# Editing a nanobody against a Lachnoclostridium nuclear transport factor 2 family protein

Target sequence: MLHTFIKDYYNTISFDRVEEWKEEALRDFFVRNAILFEYKDGIYHRKTIEEYVSEFTSLIKFHPECFEKGFQEKQVSVKIIENDIGMLVSSEYEKCYRISGKEIKEYGINNMSIVKEEGILKIACLIC

Starting nanobody (VHH): EVQLVESGGGLVQAGGSLRLSCVASGIVTSLKRMAWYRQPPGNERDWVATIVNELLFYADSVKGRFTVSRDNAKNTLYLQMNSLEPEDTATYYCWDYDRMIWGQGTLVTVSS

Predicted starting complex, target first:
């Protein structure tokens, strides 16, 4: 259940063509008031899920040179702690995209706090 | 709060050269993923060049004429423009992919 949820998350953020990007599908992984932090250059940037997906949609729309051959996030590893009050996931991933035909690979970590909302797994907090 | 400020634009004769600067102000640890774009008068912004860590990429229209470089000690991105043509006339913008911010732009006018 939880391993499938994480796999589906990576599949949803990934696409082979920009027309496949569906921000609503990614939003469905999160509770409505989820808290997101992007860690870039030593700084945490707090975002709502709306801001997070809107920014990525804007990148796809206005910076097509980075998405001409799609975009992939692939799971490298996963560590899970599950207890009575929730689930914690730490997942290393590889980000792949191309500019002018040359492949760029970058690595990151998704730290997720996962809850059940009406029996459905949802991300309550993401640090990435 | 980080702001990008471009400079170095101006009027130059065809065949001439200019060097543009994009200085990041504020608390900046690095300029890892940056780009140059340009907006010709009455047109949309066009991609010019991108730097991702150590990798450099150029639009076909500027290959061999334009060069991107970066000085991390000065938090500055550069665009060296050689063999300028009237078609290079545009407002030039730098873009930071990580911070999702644009600079204010610097106008380059290439006269025949």
């Amino acid at each position: 259940m939880l391993h499938t949820f994480i796999k589906d998350y990576y599949n949803t953020i990934s696409f082979d063509r920009v027309e496949e990007w569906k921000e609503e599908a990614l939003r469905d992984f999160f509770v409505r008031n989820a808290i997101l932090f992007e860690y870039k250059d030593g700084i945490y940037h707090r975002k709502t899920i709306e801001e997070y997906v809107s920014e990525f949609t804007s990148l796809i729309k206005f910076h097509p040179e980075c998405f001409e051959k799609g975009f992939q996030e692939k799971q490298v590893s996963v560590k899970i702690i599950e207890n009575d009050i929730g689930m914690l996931v730490s997942s290393e991933y590889e980000k792949c995209y191309r500019i002018s035909g040359k492949e760029i690979k970058e690595y990151g970590i998704n730290n997720m706090s996962i809850v059940k909302e009406e029996g459905i797994l949802k991300i309550a907090c993401l640090i990435c | 709060e980080v702001q990008l400020v471009e400079s170095g634009g101006g009027l130059v004769q065809a065949g001439g050269s200019l060097r543009l600067s994009c200085v990041a102000s504020g608390i900046v640890t690095s300029l890892k993923r940056m780009a140059w774009y340009r907006q010709p008068p009455g047109n949309e912004r066009d991609w010019v060049a991108t730097i991702v860590n150590e990798l450099l990429f150029y639009a076909d229209s500027v290959k061999g004429r334009f060069t991107v470089s970066r000085d991390n000690a000065k938090n500055t991105l550069y665009l060296q423009m050689n063999s300028l043509e009237p078609e290079d006339t545009a407002t030039y913008y730098c873009w930071d992919y990580d911070r999702m911010i644009w600079g204010q732009g610097t106008l380059v006018t290439v006269s025949s």

The site on this nuclear transport factor 2 family protein includes target helix residues L59, H63, E65 and C66, strand residues K40, I99, K102, I104 and E106, and the loop residue D41. The binder meets it with all three CDRs and with framework residues Y37, W47 and W102. Numbering is sequential along each chain and follows no antibody scheme.

All structures and outcomes here are model predictions, not experimental results. Each design is compared with its parent, the best design up to that point.

## 1. L55E

The L55E variant is predicted to bind far more strongly than the starting design. Binder L55, in CDR2, makes no consistent contact with the target, whereas the glutamate lies against target K102 and forms a salt bridge with it. A polar side chain probably suits the surroundings of this lysine better than an unengaged leucine does. The edit is carried forward.

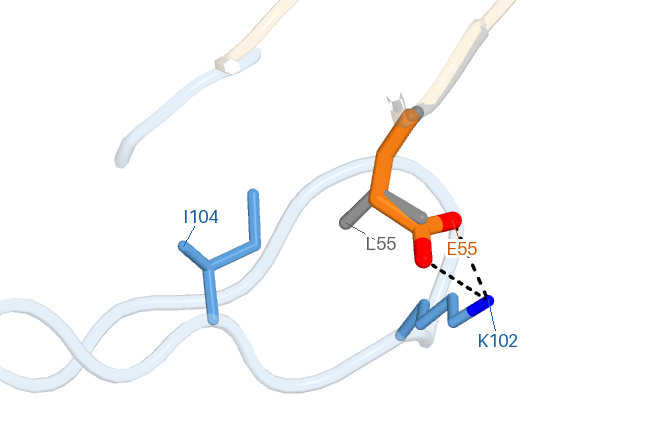
L55E beside target K102 and I104, with the old side chain in gray, the new one in orange and target residues in blue. The close-ups each come from a single predicted structure, whose polar contacts are dashed; the text goes by what most predictions agree on, which may be fewer bonds.

## 2. V52Y/N53R

Built from the new parent, V52Y/N53R is expected to be a much weaker binder. In the parent's CDR2, V52 rests on target I104 and N53 hydrogen-bonds to target E106. The variant cannot be placed reliably on the target, so its contacts are unknown. Arginine could in principle pair with E106, but both replacements add bulk and may crowd the strands. Neither edit can be blamed alone, and neither is kept.

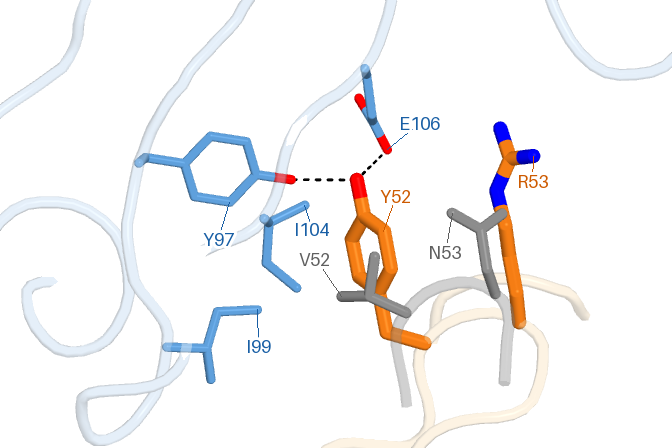
V52Y/N53R with target Y97, I99, I104 and E106.

## 3. D98A

With D98A, the binder ends up with lower predicted affinity. This CDR3 residue hydrogen-bonds to target K40 through its backbone, and alanine preserves that bond, so the contacts do not explain the loss. The aspartate may offer general attraction to the lysine or help shape the loop. The parent stands.

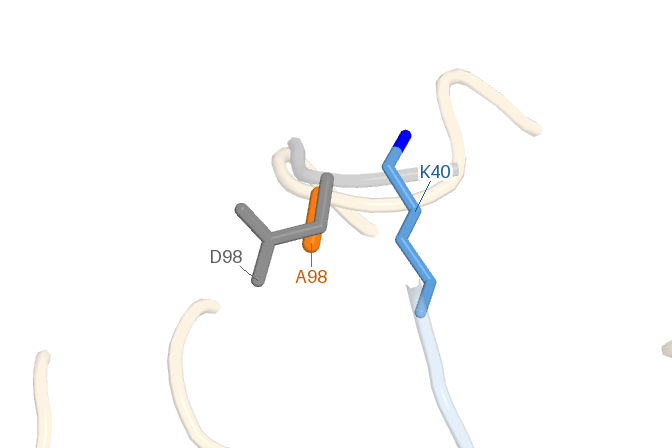
D98A next to target K40.

## 4. R33Y/D98G

R33Y/D98G yields a far looser binder in the model. The parent's R33, in CDR1, lies against target E106 and forms a salt bridge with it, although it is also close to the like charge of target K95. Binder D98 has its backbone bond to target K40. No dependable binding geometry emerges for the variant. Losing the charge pair and making CDR3 more flexible could each contribute. Both edits are discarded.

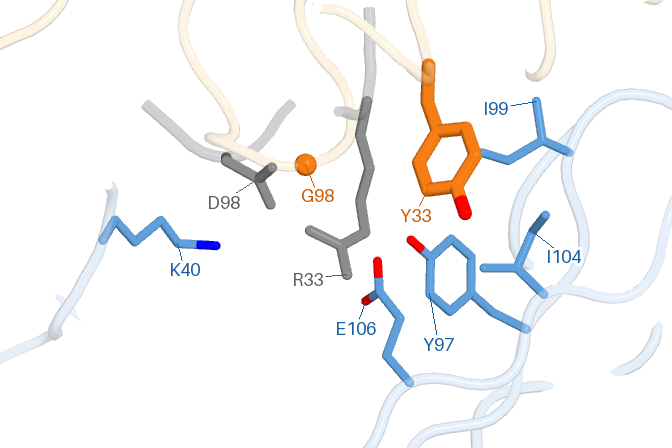
R33Y/D98G with target K40, Y97, I99, I104 and E106.

## 5. T29Y/Y97F

When T29Y/Y97F is made, predicted recognition of the target improves. In CDR1, tyrosine gives up the threonine's side-chain hydrogen bond to target D41 but keeps the backbone bond and the packing, and it reaches target I43. In CDR3, phenylalanine loses the hydroxyl bond to target E65 and sits against target L59 as well as H63 and C66.

Elsewhere, binder S30 gains a backbone bond to target D41, R99 settles against that same residue, and Y37 lies against target E65. Binder E55 no longer packs against target K102, and D98 loses its backbone bond to target K40. Broader nonpolar contact plausibly outweighs the losses, though this design cannot divide the credit between the edits. Both are carried forward.

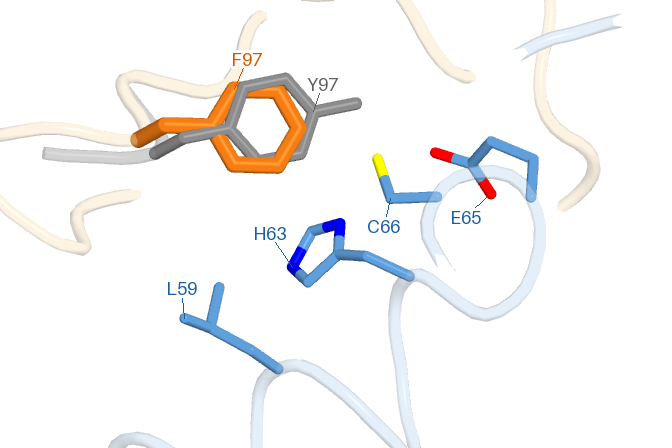
Y97F among target L59, H63, E65 and C66.

## 6. D98A

D98A, now made in the updated parent, again loosens the binder's predicted hold. The aspartate rests against target K40, and alanine touches both K40 and D41. However, CDR1 residues Y29 and S30 lose their hydrogen bonds to target D41. This suggests that D98 helps seat the binder against that loop. The aspartate stays.

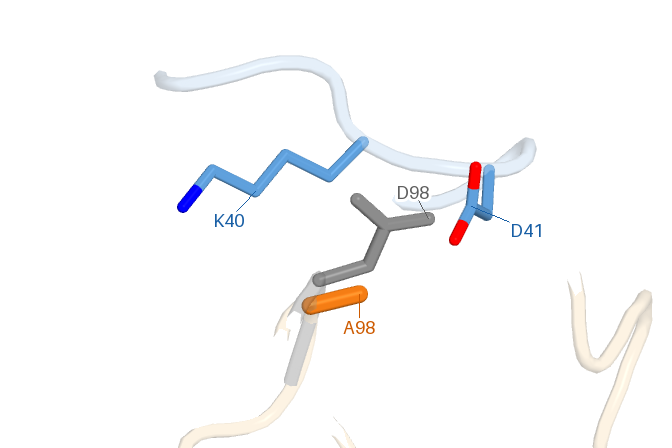
D98A with target K40 and D41.

## 7. S30F/M100W

The modelled interaction of S30F/M100W is far weaker than the parent's. Binder S30 hydrogen-bonds to target D41 through both backbone and side chain, while phenylalanine only grazes it. In CDR3, tryptophan retains the methionine's contacts with target E55 and L59 and adds S58. Binder D98 gains a salt bridge to target K40, and R99 stops packing against target D41.

Disruption around D41 is a plausible cause, since an aromatic ring cannot replace a hydroxyl as a hydrogen-bond donor, but the tryptophan may also be at fault. Neither edit is kept.

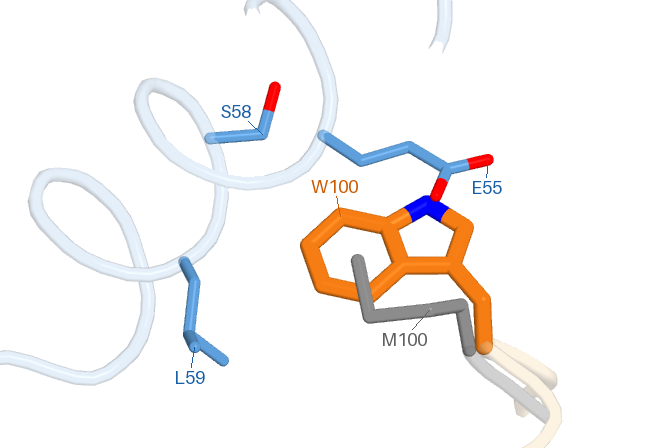
M100W against target E55, S58 and L59.

## 8. F57Y

The F57Y variant is the weaker binder by prediction. Either ring at this CDR2 position lies across target I99, K102 and I104, so the contacts give no clear reason. The added hydroxyl may be costly to bury on a largely aliphatic surface without a partner. The parent is unchanged.

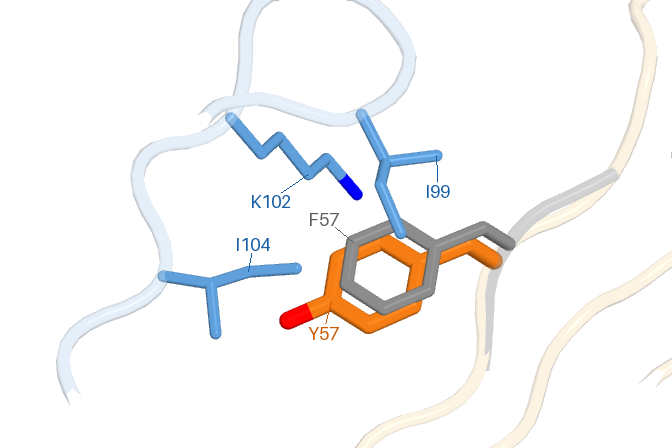
F57Y over target I99, K102 and I104.

## 9. V28P/R33Y

With V28P/R33Y, the binder is expected to bind far worse. In the parent's CDR1, V28 only brushes target D41, and R33 forms a salt bridge with target E106. The variant's position on the target is too uncertain to interpret. Both designs containing R33Y fare poorly, which casts suspicion on that edit, but each has a second change, and proline could itself distort CDR1. The pair is dropped.

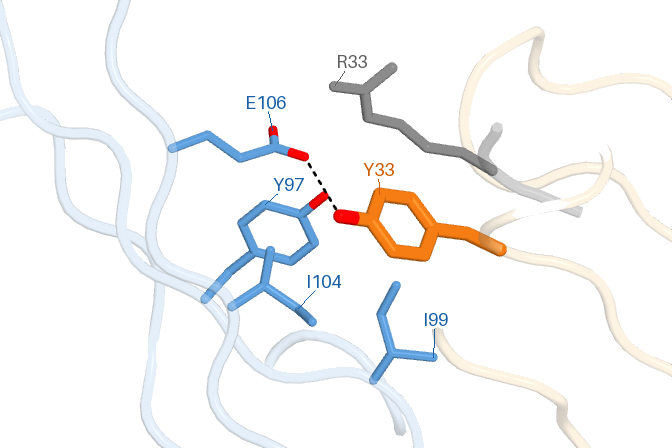
R33Y with target Y97, I99, I104 and E106.

## 10. Y29T

Y29T, which restores the starting residue, yields a looser binder in the model. Threonine keeps the backbone bond to target D41 and adds hydrogen bonds to that residue's side chain and backbone, but it loses the contact with target I43. This reversal isolates position 29 and shows that tyrosine is preferred alongside binder F97. Covering the isoleucine appears to be worth more than the extra polar bonds. Y29 is retained.

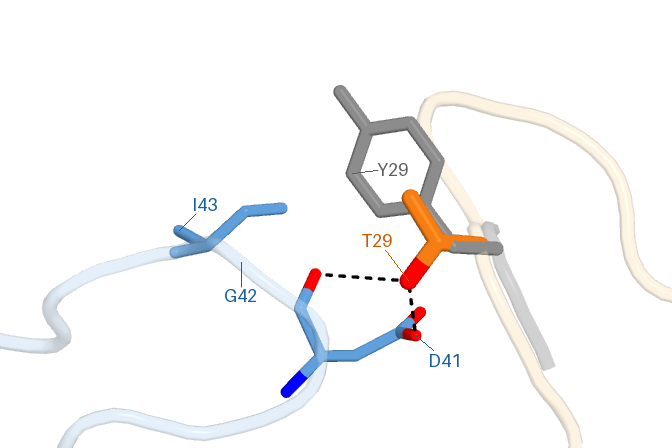
Y29T beside target D41, G42 and I43.

## 11. F57I

With F57I, recognition of the target is predicted to improve. Isoleucine keeps the contacts with target I99 and K102 but gives up I104. Binder E55 now rests on target I104, and framework W47 reaches target S100. A smaller nonpolar side chain may let its neighbors settle closer, which would also fit the poorer result with the larger tyrosine. The edit is carried forward.

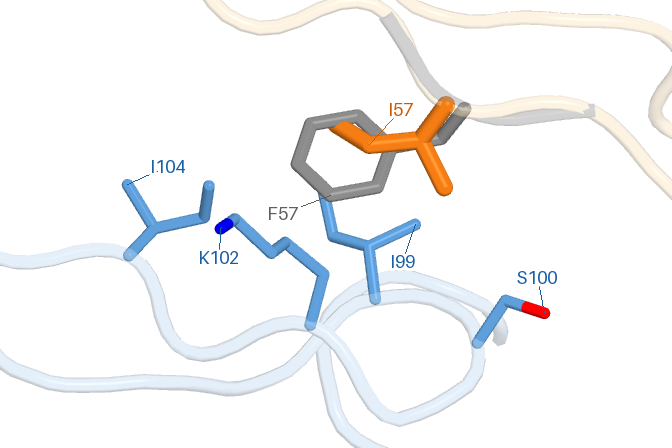
F57I with target I99, S100, K102 and I104.

## 12. V52I/L56K

V52I/L56K leaves the predicted hold on the target about the same. Binder V52 only skims target Y97, I99, I104 and E106, while isoleucine makes firmer contact with Y97. Neither leucine nor lysine at neighboring CDR2 position 56 engages the target consistently. The pair seems to be tolerated without adding anything, and the parent stands.

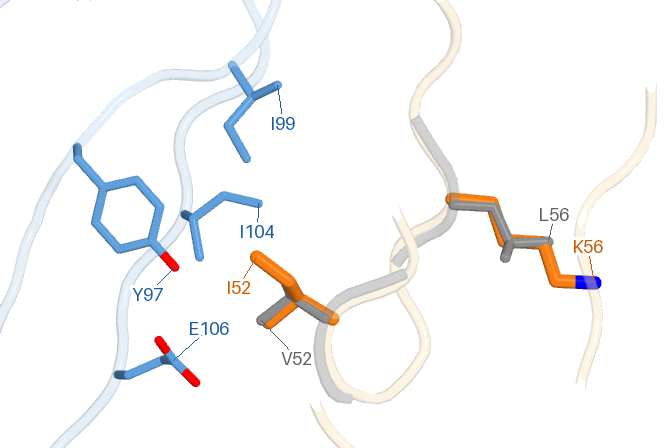
V52I/L56K with target Y97, I99, I104 and E106.

## 13. E55Q

The E55Q variant roughly keeps the parent's predicted binding strength. Glutamine loses the salt bridge to target K102, hydrogen-bonds to the backbone of target E103 and stays against target I104. One polar interaction may compensate for the other, so the negative charge appears dispensable in this parent. The edit is not adopted.

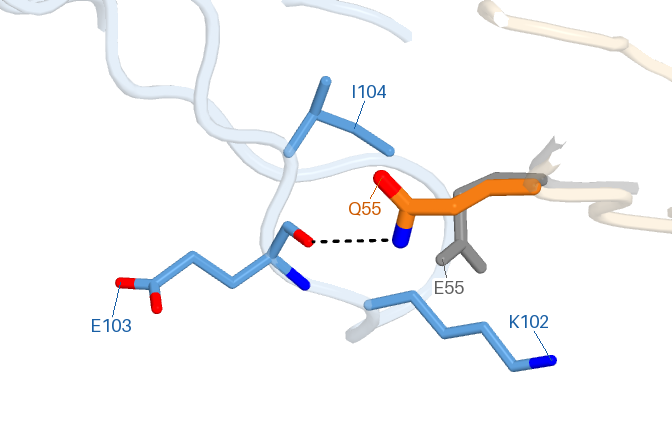
E55Q beside target K102, E103 and I104.

## 14. E55N

E55N is modelled as neither appreciably stronger nor weaker than the parent. Asparagine lies against target K102 and I104 without a salt bridge. Since glutamate, glutamine and asparagine perform alike, the earlier gain over leucine may owe more to polarity and fit than to charge pairing. The parent keeps its glutamate.

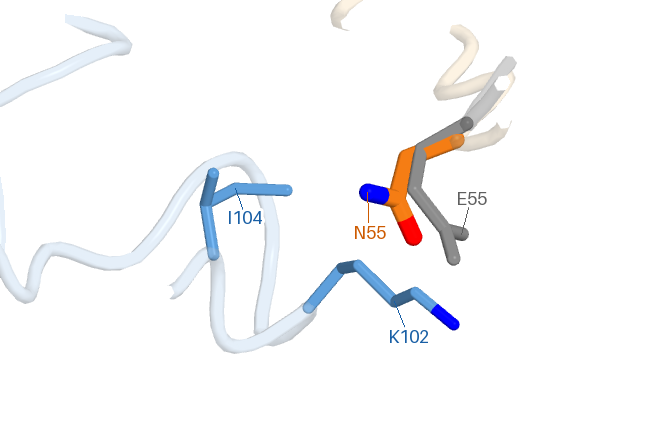
E55N against target K102 and I104.

## 15. F97I/D98L

With F97I/D98L, the binder ends up with far lower predicted affinity. In the parent's CDR3, F97 covers target L59, H63 and C66, and D98 rests on target K40. The variant has no trustworthy bound arrangement. Isoleucine may cover the helical surface less well than a flat ring, and leucine removes an aspartate already favored over alanine. The effects cannot be separated, and both edits are dropped.

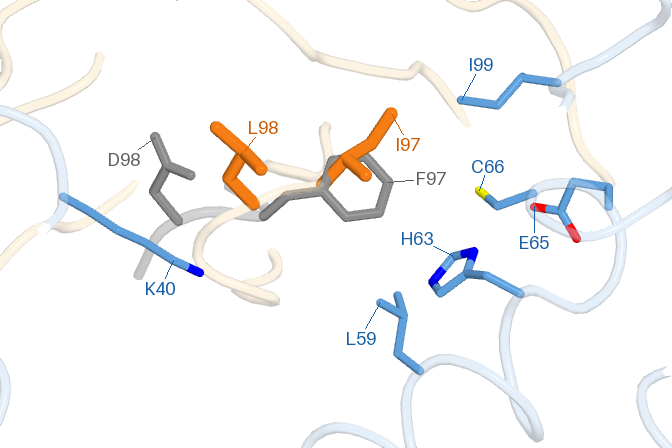
F97I/D98L with target K40, L59, H63, E65, C66 and I99.

## 16. V52L

V52L yields a far looser predicted binder. Where valine makes only glancing contact, leucine presses against target I99, K102 and I104. Binder R33 gains a hydrogen bond to target Y97, T50 gains one to target S100, and I57 also meets S100. Meanwhile, binder Y29 and S30 lose their hydrogen bonds to target D41.

Leucine seems to shift the binder at the expense of CDR1. Isoleucine is the same size and is tolerated alongside L56K, so branching close to the backbone may matter more than volume. The edit is not kept.

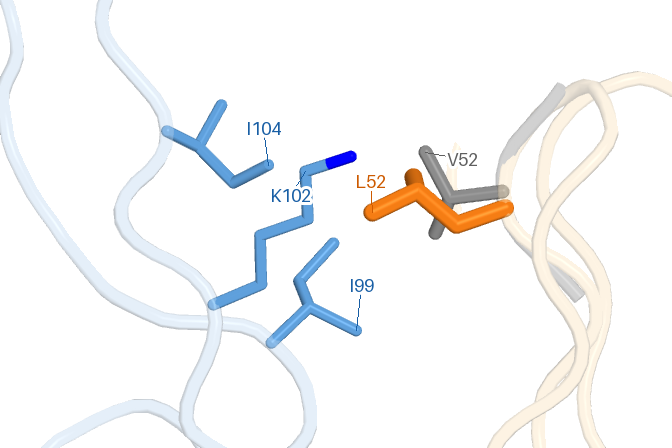
V52L with target I99, K102 and I104, the old binder laid onto the new pose.

## The final design

The best design overall is design 11, which carries T29Y/L55E/F57I/Y97F. It is predicted to bind far better than the starting nanobody, and its interface is modelled with confidence.

Final sequence: EVQLVESGGGLVQAGGSLRLSCVASGIVYSLKRMAWYRQPPGNERDWVATIVNEELIYADSVKGRFTVSRDNAKNTLYLQMNSLEPEDTATYYCWDFDRMIWGQGTLVTVSS

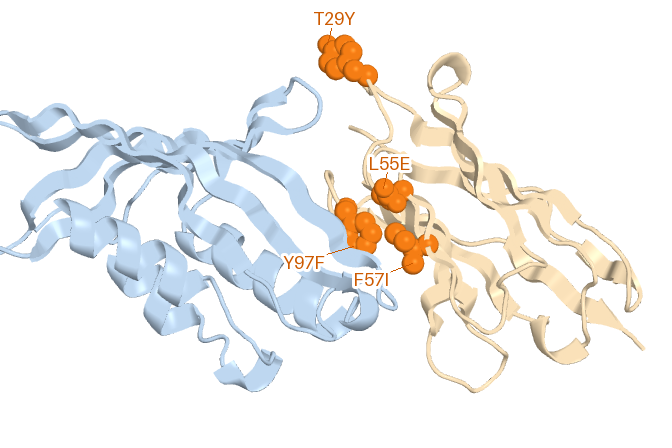
The whole final complex, with the target in pale blue, the binder in pale orange and the side chains that differ from the start as orange spheres.

## What this target wants from a binder

Around target D41, the predictions favor a hydrogen-bonding network built from the binder's Y29 backbone and S30, supported by a salt bridge from R99. Tyrosine at 29 adds cover for target I43, and aspartate at 98 is preferred beside target K40.

On the helical surface, the favored designs keep an aromatic residue at binder position 97 against target L59, H63 and C66, with M100 alongside. Binder W95 and W102 rest on target H63, Y37 hydrogen-bonds to H63 and E65, and W47 spans E65, I99 and S100. These four residues are never varied, so their importance is inferred from contacts alone.

Along the strands, the predictions favor compact nonpolar isoleucine at binder position 57, a polar residue at 55 that need not be charged, and a β-branched residue at 52. Binder N53 hydrogen-bonds to target E106 and is prudently kept, as is R33, although neither is edited alone and the R33 salt bridge is not among the final contacts.

The predictions disfavor leucine at 52, tyrosine at 57, alanine at 98 and, above all, changes that pull CDR1 away from target D41. New contacts elsewhere do not make up for that loss in any design tried.